# Minibinder designs against bacterial ribosomal protein bS16

The target was the bacterial small ribosomal subunit protein bS16.

Target sequence: MPVKIRLQRHGKKGKPFYWIVAADSRSKRDGKYLDKIGTYNPNTNPATINLDVDSAVQWLENGAQPTDTARAILGYKGAMLKRHLKGGVKKGAFTEEQMEEKFNAWLEEKEGKIANKASGLSKEEDKKAAEALAAEKAVNEARIAANTPEPEAPAEEEAPAAEASSEEE

Starting binder sequence: QTERERQIEAFQEHEAEVDEAFEDMEDEEEEELEAARDALGLVQFRFFFGEDYDGPEPLTLEEALAQMDAIVEAVRAAR

Structure prediction before any mutation:
């Protein structure tokens, strides 16, 4: 029997919430399914997608055919990439650990892009500013930590004791 | 951002109207309704995520609204 990966509608009238499911192609859209592999909530800003990537890859390897929307979601969450990377492991091009490292690197880059778009602001300017600030802060903190002698610890202990009597709760 | 937030709000308002139109038709399960629902989902995906992904080309707000209307009209014409 052909299996499809498709969206199954749930939620309230006018406020749809979707389950991403593997189901027999002859089953009703919102009826019986074989496995639930994720959710899609278009009512949030930005819209939220949760996917069990490993389950999706297994269904794809078993011949499940995604609908156009499901295929786009699977690509967006990395299921198509991970399936491709598993092919590389099977060929001996790299190990499963290397596959997971490659996939996780992709996820981290993707999550950065998603966070920038979620703000709705000038995403490139905000991302550049945040990266520049974070890099500058990390360098400054490392420089301070590397160059700060431990003698400063006594001064910190003195400050708490001296100030406790001047402020009441 | 204000402009993008306004676009998303406009999309979501129109999508809710389209969703209600489809709910009125869903008492009769048909392959055309399933295909139309998937097409609507793809429009939604292209509008929200298209620029951040190598898949289907992104849609502007105007394009997304027009495509949702075209899908609804095609289903109504088939019935």
């Amino acid at each position: 029997m052909p299996v499809k990966i498709r969206l199954q509608r749930h939620g309230k009238k006018g406020k749809p919430f979707y389950w991403i499911v593997a189901a027999d192609s002859r089953s009703k859209r919102d009826g019986k399914y074989l496995d639930k592999i994720g959710t899609y909530n278009p009512n949030t800003n930005p819209a939220t997608i949760n996917l069990d990537v490993d389950s999706a890859v297994q269904w794809l390897e078993n011949g499940a055919q995604p609908t156009d929307t499901a295929r786009a979601i699977l690509g967006y969450k990395g299921a198509m990439l991970k399936r491709h990377l598993k092919g590389g492991v099977k060929k001996g091009a790299f190990t499963e650990e290397q596959m997971e490292e490659k996939f996780n690197a992709w996820l981290e880059e993707k999550e950065g892009k998603i966070a920038n778009k979620a703000s709705g602001l000038s995403k490139e300017e905000d991302k550049k500013a945040a990266e520049a600030l974070a890099a500058e802060k990390a360098v400054n903190e490392a420089r301070i930590a590397a160059n700060t002698p431990e003698p400063e610890a006594p001064a910190e202990e003195e400050a708490p004791a001296a100030e406790a009597s001047s402020e009441e709760e | 951002q204000t402009e993008r937030e306004r676009q998303i709000e406009a999309f979501q308002e129109h999508e809710a109207e389209v969703d209600e139109a489809f709910e009125d038709m869903e008492d009769e399960e048909e392959e055309e309704l399933e295909a139309a629902r998937d097409a609507l989902g793809l429009v939604q995906f292209r509008f929200f995520f298209g620029e951040d992904y190598d898949g289907p080309e992104p849609l502007t707000l105007e394009e997304a609204l027009a495509q949702m209307d075209a899908i609804v009209e095609a289903v109504r014409a088939a019935r």

All structures and binding outcomes here are predictions drawn from modeled interfaces, not measurements.

## 1. R4→Q and G41→L

Predicted affinity increased over the starting binder with R4→Q and G41→L. In the binder's second helix, G41 had only grazed target T69, whereas leucine lay against target L7, Y18 and T69. In the first helix, R4 had no lasting contact, and glutamine merely brushed target K117 and L121. Filling a partly hydrophobic space left empty by glycine was the likelier benefit, although neither change was tested alone. This design became the running best.

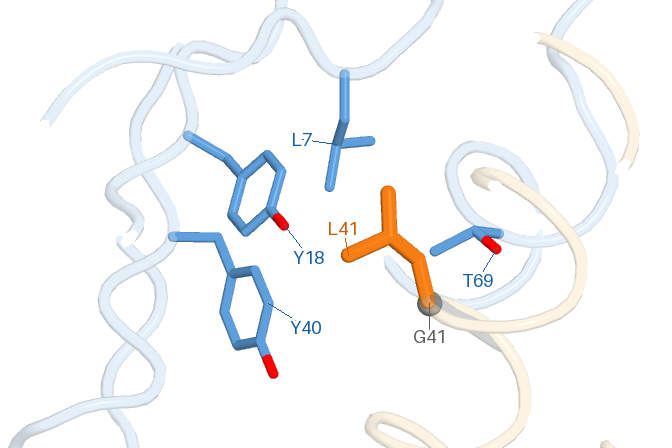
G41→L beside target L7, Y18, Y40 and T69, with the old side chain in gray, the new one in orange and target residues in blue. Dashes in these pictures mark polar contacts in a single prediction; some don't hold up in repeat predictions, and the text doesn't count them.

## 2. E20→L and E28→R

The design with E20→L and E28→R came out behind in the prediction. Leucine touched target K13 and G14 from the first helix, as E20 had, and binder loop position 28 stayed off the target. A salt bridge between binder R37 and target D30 disappeared. Making the binder more positive near a lysine-rich loop may have been unfavorable, but the contacts at the changed positions gave no explanation. Neither change was kept.

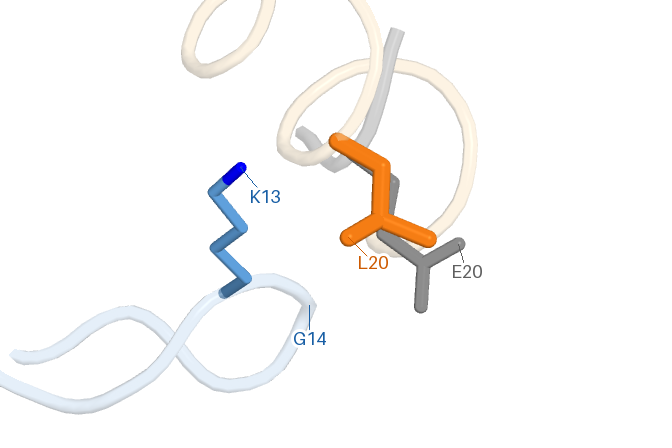
E20→L with target K13 and G14.

## 3. E15→M

On its own, E15→M increased predicted affinity. The glutamate in the first helix had scarcely reached target P16, while methionine settled against target P42. A flexible, nonpolar side chain probably suited the proline ring better than a carboxylate would. The binder also gained contacts from E5 to target N45, Q12 to target N43 and F48 to target Y40. M15 was carried into the new running best.

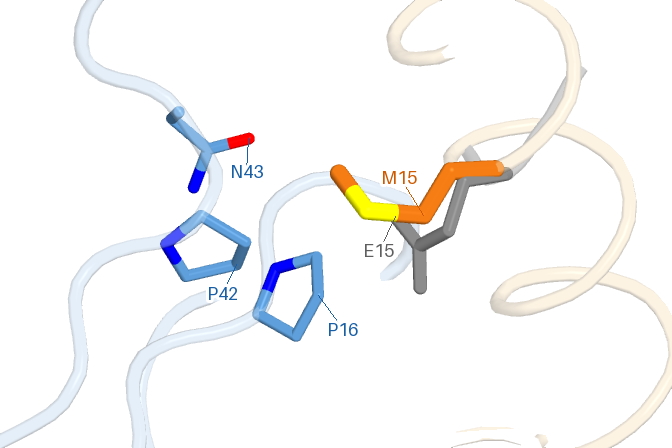
E15→M among target P16, P42 and N43.

## 4. E20→N, D24→Q and E51→D

Together, E20→N, D24→Q and E51→D were expected to hurt binding badly. In the first helix, N20 kept only a faint contact with target K13, and Q24 lost the salt bridge that D24 had made to that lysine. In the loop after the second helix, the shorter D51 lost the bridge to target K117. Binder I8 also left target N45 and P46. Weaker charge pairing at two separate sites was a plausible cause, and the running best stood.

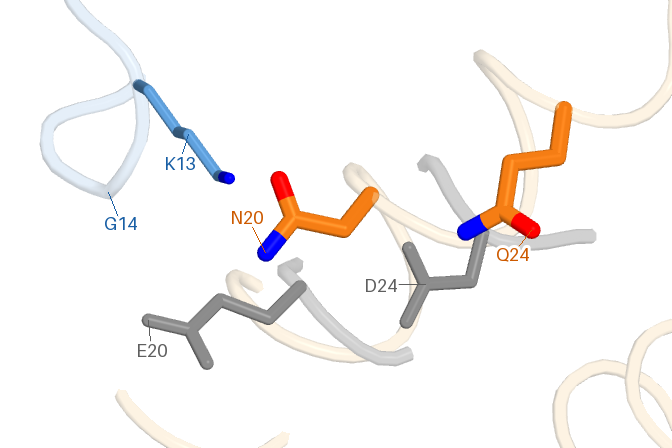
E20→N and D24→Q near target K13 and G14.

## 5. E20→Y, Q44→W and F45→V

Predicted affinity decreased with E20→Y, Q44→W and F45→V. Binder F45 had reached from the second helix to target I49, A72, I73 and Y76, but valine met only target Y40 and I73. Tryptophan exchanged Q44's hydrogen bond to target Y40 for contact with target P16 and P42. Binder Y20 retained target K13 but not G14. Poorer filling of the hydrophobic patch may have mattered most, though the changes were not separated. All three were dropped.

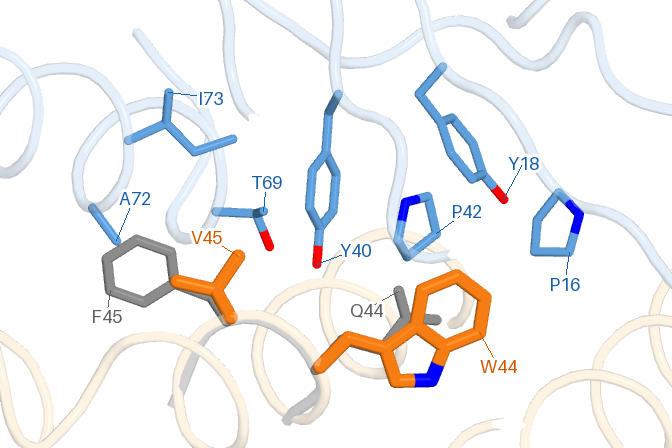
F45→V and Q44→W with target P16, Y18, Y40, P42, T69, A72 and I73.

## 6. D52→L

D52→L left predicted affinity essentially unchanged. This binder loop residue kept its backbone hydrogen bond to target K110 and its contact with target I114. Its salt bridge to target K117 gave way to packing against the same lysine. Lysine offers a hydrocarbon stem as well as a charged tip, so the two interactions may have been of similar value. The running best retained D52.

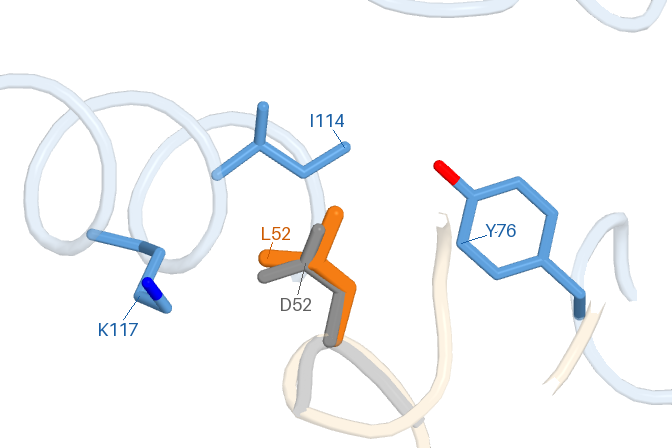
D52→L beside target Y76, I114 and K117.

## 7. E3→I, Q12→N and F48→L

The combination of E3→I, Q12→N and F48→L fell far behind in the prediction, and the binder moved on the target. In the first helix, Q12 had hydrogen-bonded to the backbone of target P42 and T44. The shorter asparagine bonded instead to target N43 and the backbone of G14. In the second helix, leucine only skimmed target Y40, P42 and A47, which F48 had covered. Binder I3 gained a contact with target A129. Shortening two well-seated side chains probably outweighed that gain, and the design was set aside.

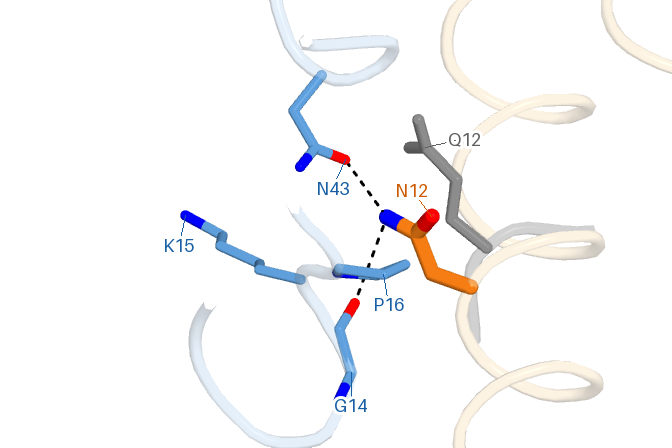
Q12→N with target G14, K15, P16 and N43, the old binder overlaid on the new pose.

## 8. D38→E

The single change D38→E sharply decreased predicted affinity. In the second helix, D38 had hydrogen-bonded to target T67, T69 and the backbone of D68. Glutamate kept the threonine bonds but lost the one to D68, while also escaping that residue's like charge. The binder repositioned, and its E5, I8 and Q12 lost contacts with the target's P42–P46 loop. In this background, the extra methylene may have pushed the helix out of place. The running best kept D38.

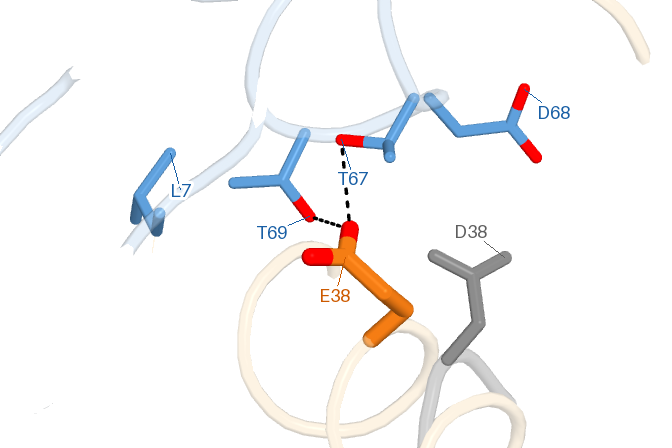
D38→E with target L7, T67, D68 and T69, the old binder superimposed on the new pose.

## 9. E20→D, R37→F and Q44→M

A large decrease in predicted affinity followed E20→D, R37→F and Q44→M. Two changes looked reasonable locally: binder D20 formed a salt bridge with target K13, and F37 met target Y18 and R29 without R37's repulsion from target R9 and R29. However, methionine lost Q44's hydrogen bond to target Y40 and found no replacement. The binder also shifted, giving up contacts with the target's P42–P46 loop. No single change could be blamed, and none was retained.

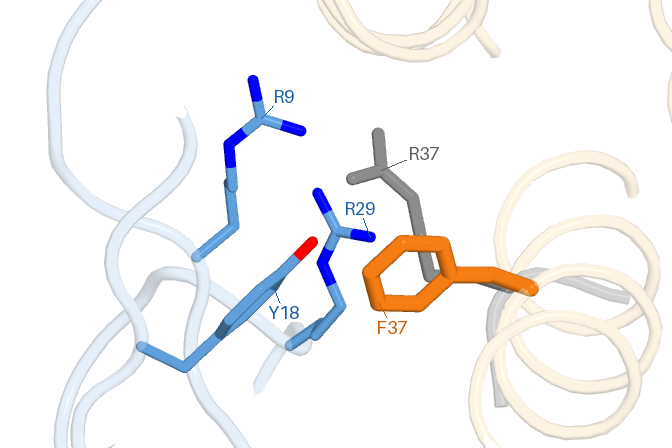
R37→F among target R9, Y18 and R29.

## 10. T2→S

T2→S made no appreciable difference to predicted affinity. Near the binder's N terminus, threonine had rested against target S122, and serine just brushed target L121. This peripheral contact apparently contributed little. The running best stayed as it was.

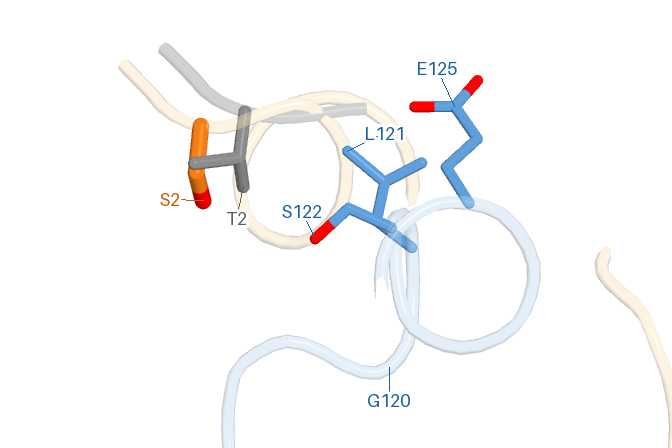
T2→S near target G120, L121, S122 and E125.

## 11. E51→D

With only E51→D, the design came out level in the prediction. Aspartate preserved the salt bridge to target K117 and added packing and a backbone hydrogen bond there, so this change alone did not account for design 4. Binder E5 and I8 lost contacts with target N45 and P46, suggesting that those losses need not be costly by themselves. E51 remained in the running best.

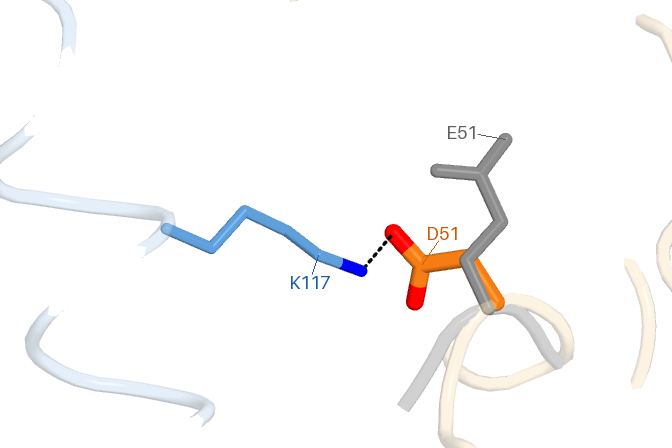
E51→D beside target K117.

## 12. D38→E, D52→L and P56→M

Combined, D38→E, D52→L and P56→M came out ahead in the prediction. Binder E38 hydrogen-bonded to the side chain and backbone of target T69, giving up T67 and D68. In the binder loop, L52 lay along target K113, I114 and K117, while M56 touched target A72 as proline had.

Alone, D38→E had been strongly unfavorable and D52→L neutral. Replacing the rigid proline may have let the loop accommodate both, but P56→M was never isolated and the contacts did not establish a cause. All three changes entered the new running best.

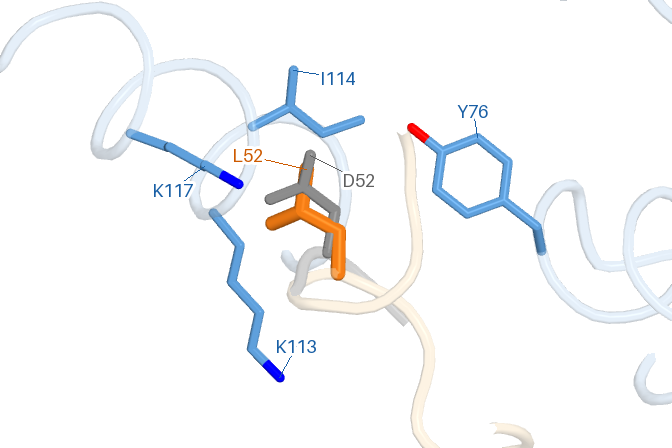
D52→L with target Y76, K113, I114 and K117.

## 13. E23→Y

Predicted affinity held steady with E23→Y. The glutamate in the first helix had formed a salt bridge with target R9, whereas tyrosine lay against target R9 and K13. An aromatic ring can pack along long basic side chains, which may have offset the lost charge pair. The change was not adopted.

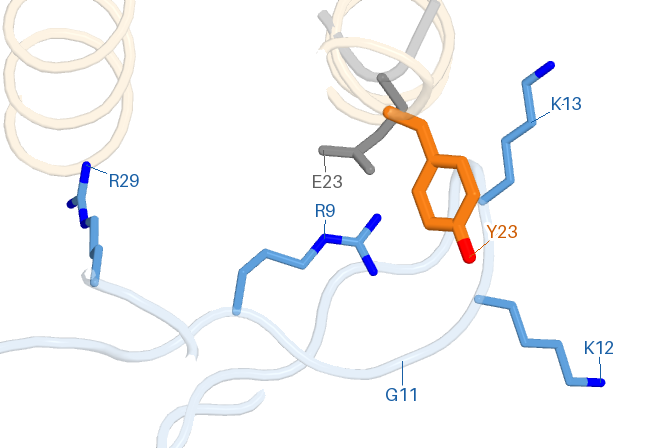
E23→Y with target R9, G11, K12, K13 and R29.

## 14. Q44→N and F49→H

Q44→N with F49→H was expected to hurt binding greatly. Both residues, in the second helix, gained hydrogen bonds. Asparagine kept the bond to target Y40 and added one to the backbone of target P42. Histidine bonded to target Y76 and the backbone of A47, and still touched target I49, but lost F49's contact with target Y40. The new bonds may not have repaid the cost of burying a polar ring in a hydrophobic site, although either change could have contributed. The running best was unaltered.

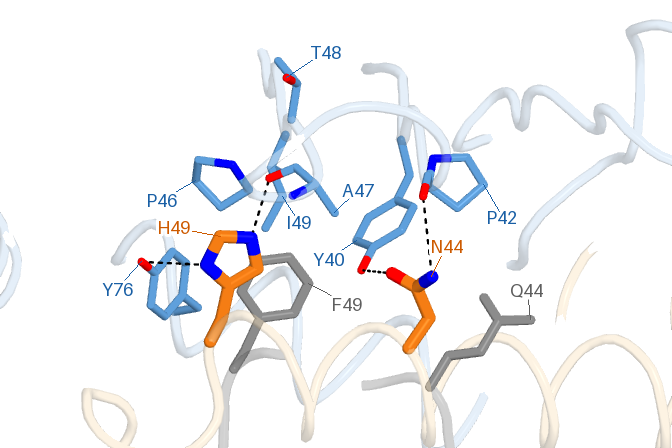
F49→H and Q44→N with target Y40, P42, P46, A47, T48, I49 and Y76.

## 15. Q4→Y and D19→L

Predicted affinity decreased steeply with Q4→Y and D19→L, both in the first helix. Tyrosine touched target K117, as Q4 had. Binder D19 had made a salt bridge with target R9 and a hydrogen bond to the backbone of target G14. Leucine could make neither and lay against target P16 and P42, with the binder settling into a different position. Losing this polar anchor was the more likely cause, though it was not tested alone. Both changes were discarded.

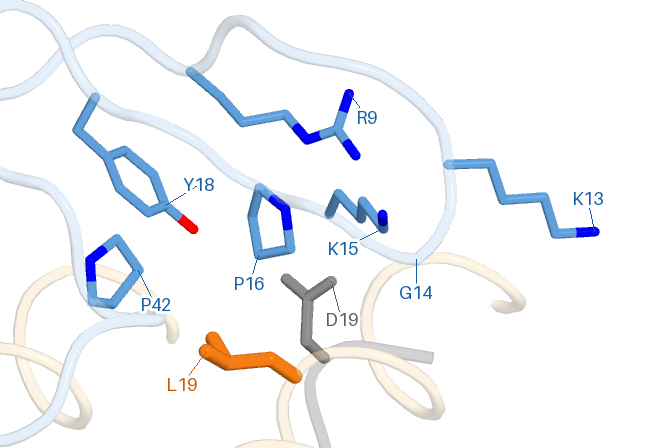
D19→L with target R9, K13, G14, K15, P16, Y18 and P42.

## 16. E20→Y and E29→P

E20→Y and E29→P were together expected neither to help nor to hurt. Tyrosine maintained E20's contacts with target K13 and G14, while proline removed the binder loop's salt bridge to target K28. Unless the effects canceled, neither glutamate was essential, which pointed toward the changes at binder positions 44 and 45 as the trouble in design 5. The running best was retained.

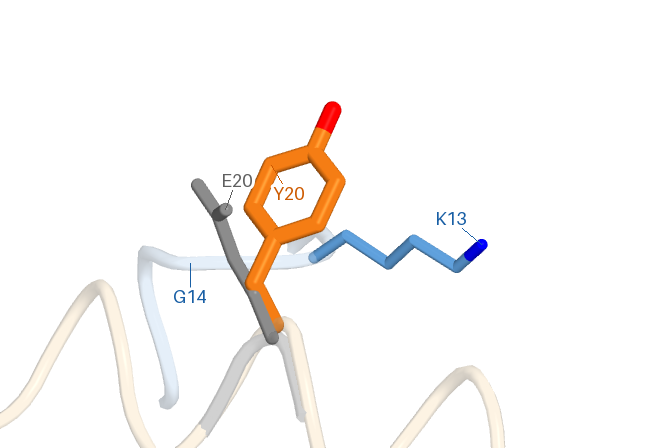
E20→Y beside target K13 and G14.

## The overall best and what the target favored

Design 12 was the overall best, far ahead of the start in the prediction and with a confidently modeled interface. It carried R4→Q, E15→M, D38→E, G41→L, D52→L and P56→M.

Final binder sequence: QTEQERQIEAFQEHMAEVDEAFEDMEDEEEEELEAAREALLLVQFRFFFGELYDGMEPLTLEEALAQMDAIVEAVRAAR

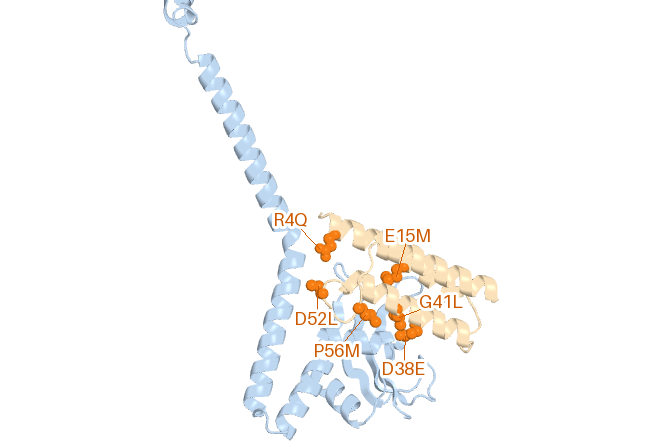
The whole final complex, with the target in pale blue, the binder in pale orange and side chains that differ from the start as orange spheres.

The predictions favored a hydrophobic center on the binder's second helix: L41 against target L7, Y18 and T69, and F45, F48 and F49 over target Y40, P42, A47, I49, A72, I73 and Y76. Binder M15 against target P42 was the only gain traced to a single change.

Around that center, they favored retaining binder D19 for target R9 and G14, D24 for target K13, and the glutamines at binder positions 12 and 44 for the target's P42–T44 backbone and Y40. The evidence for these came from combined changes. Binder position 38 took an acid that hydrogen-bonded to target T69, with glutamate favored only alongside L52 and M56. Binder positions 2, 23, 51 and 52 tolerated the substitutions tried singly.

The predictions argued against making the three phenylalanines smaller or more polar, stripping the acids facing target R9 and K13 of their key pairings at binder positions 19 and 24, or lengthening D38 in isolation.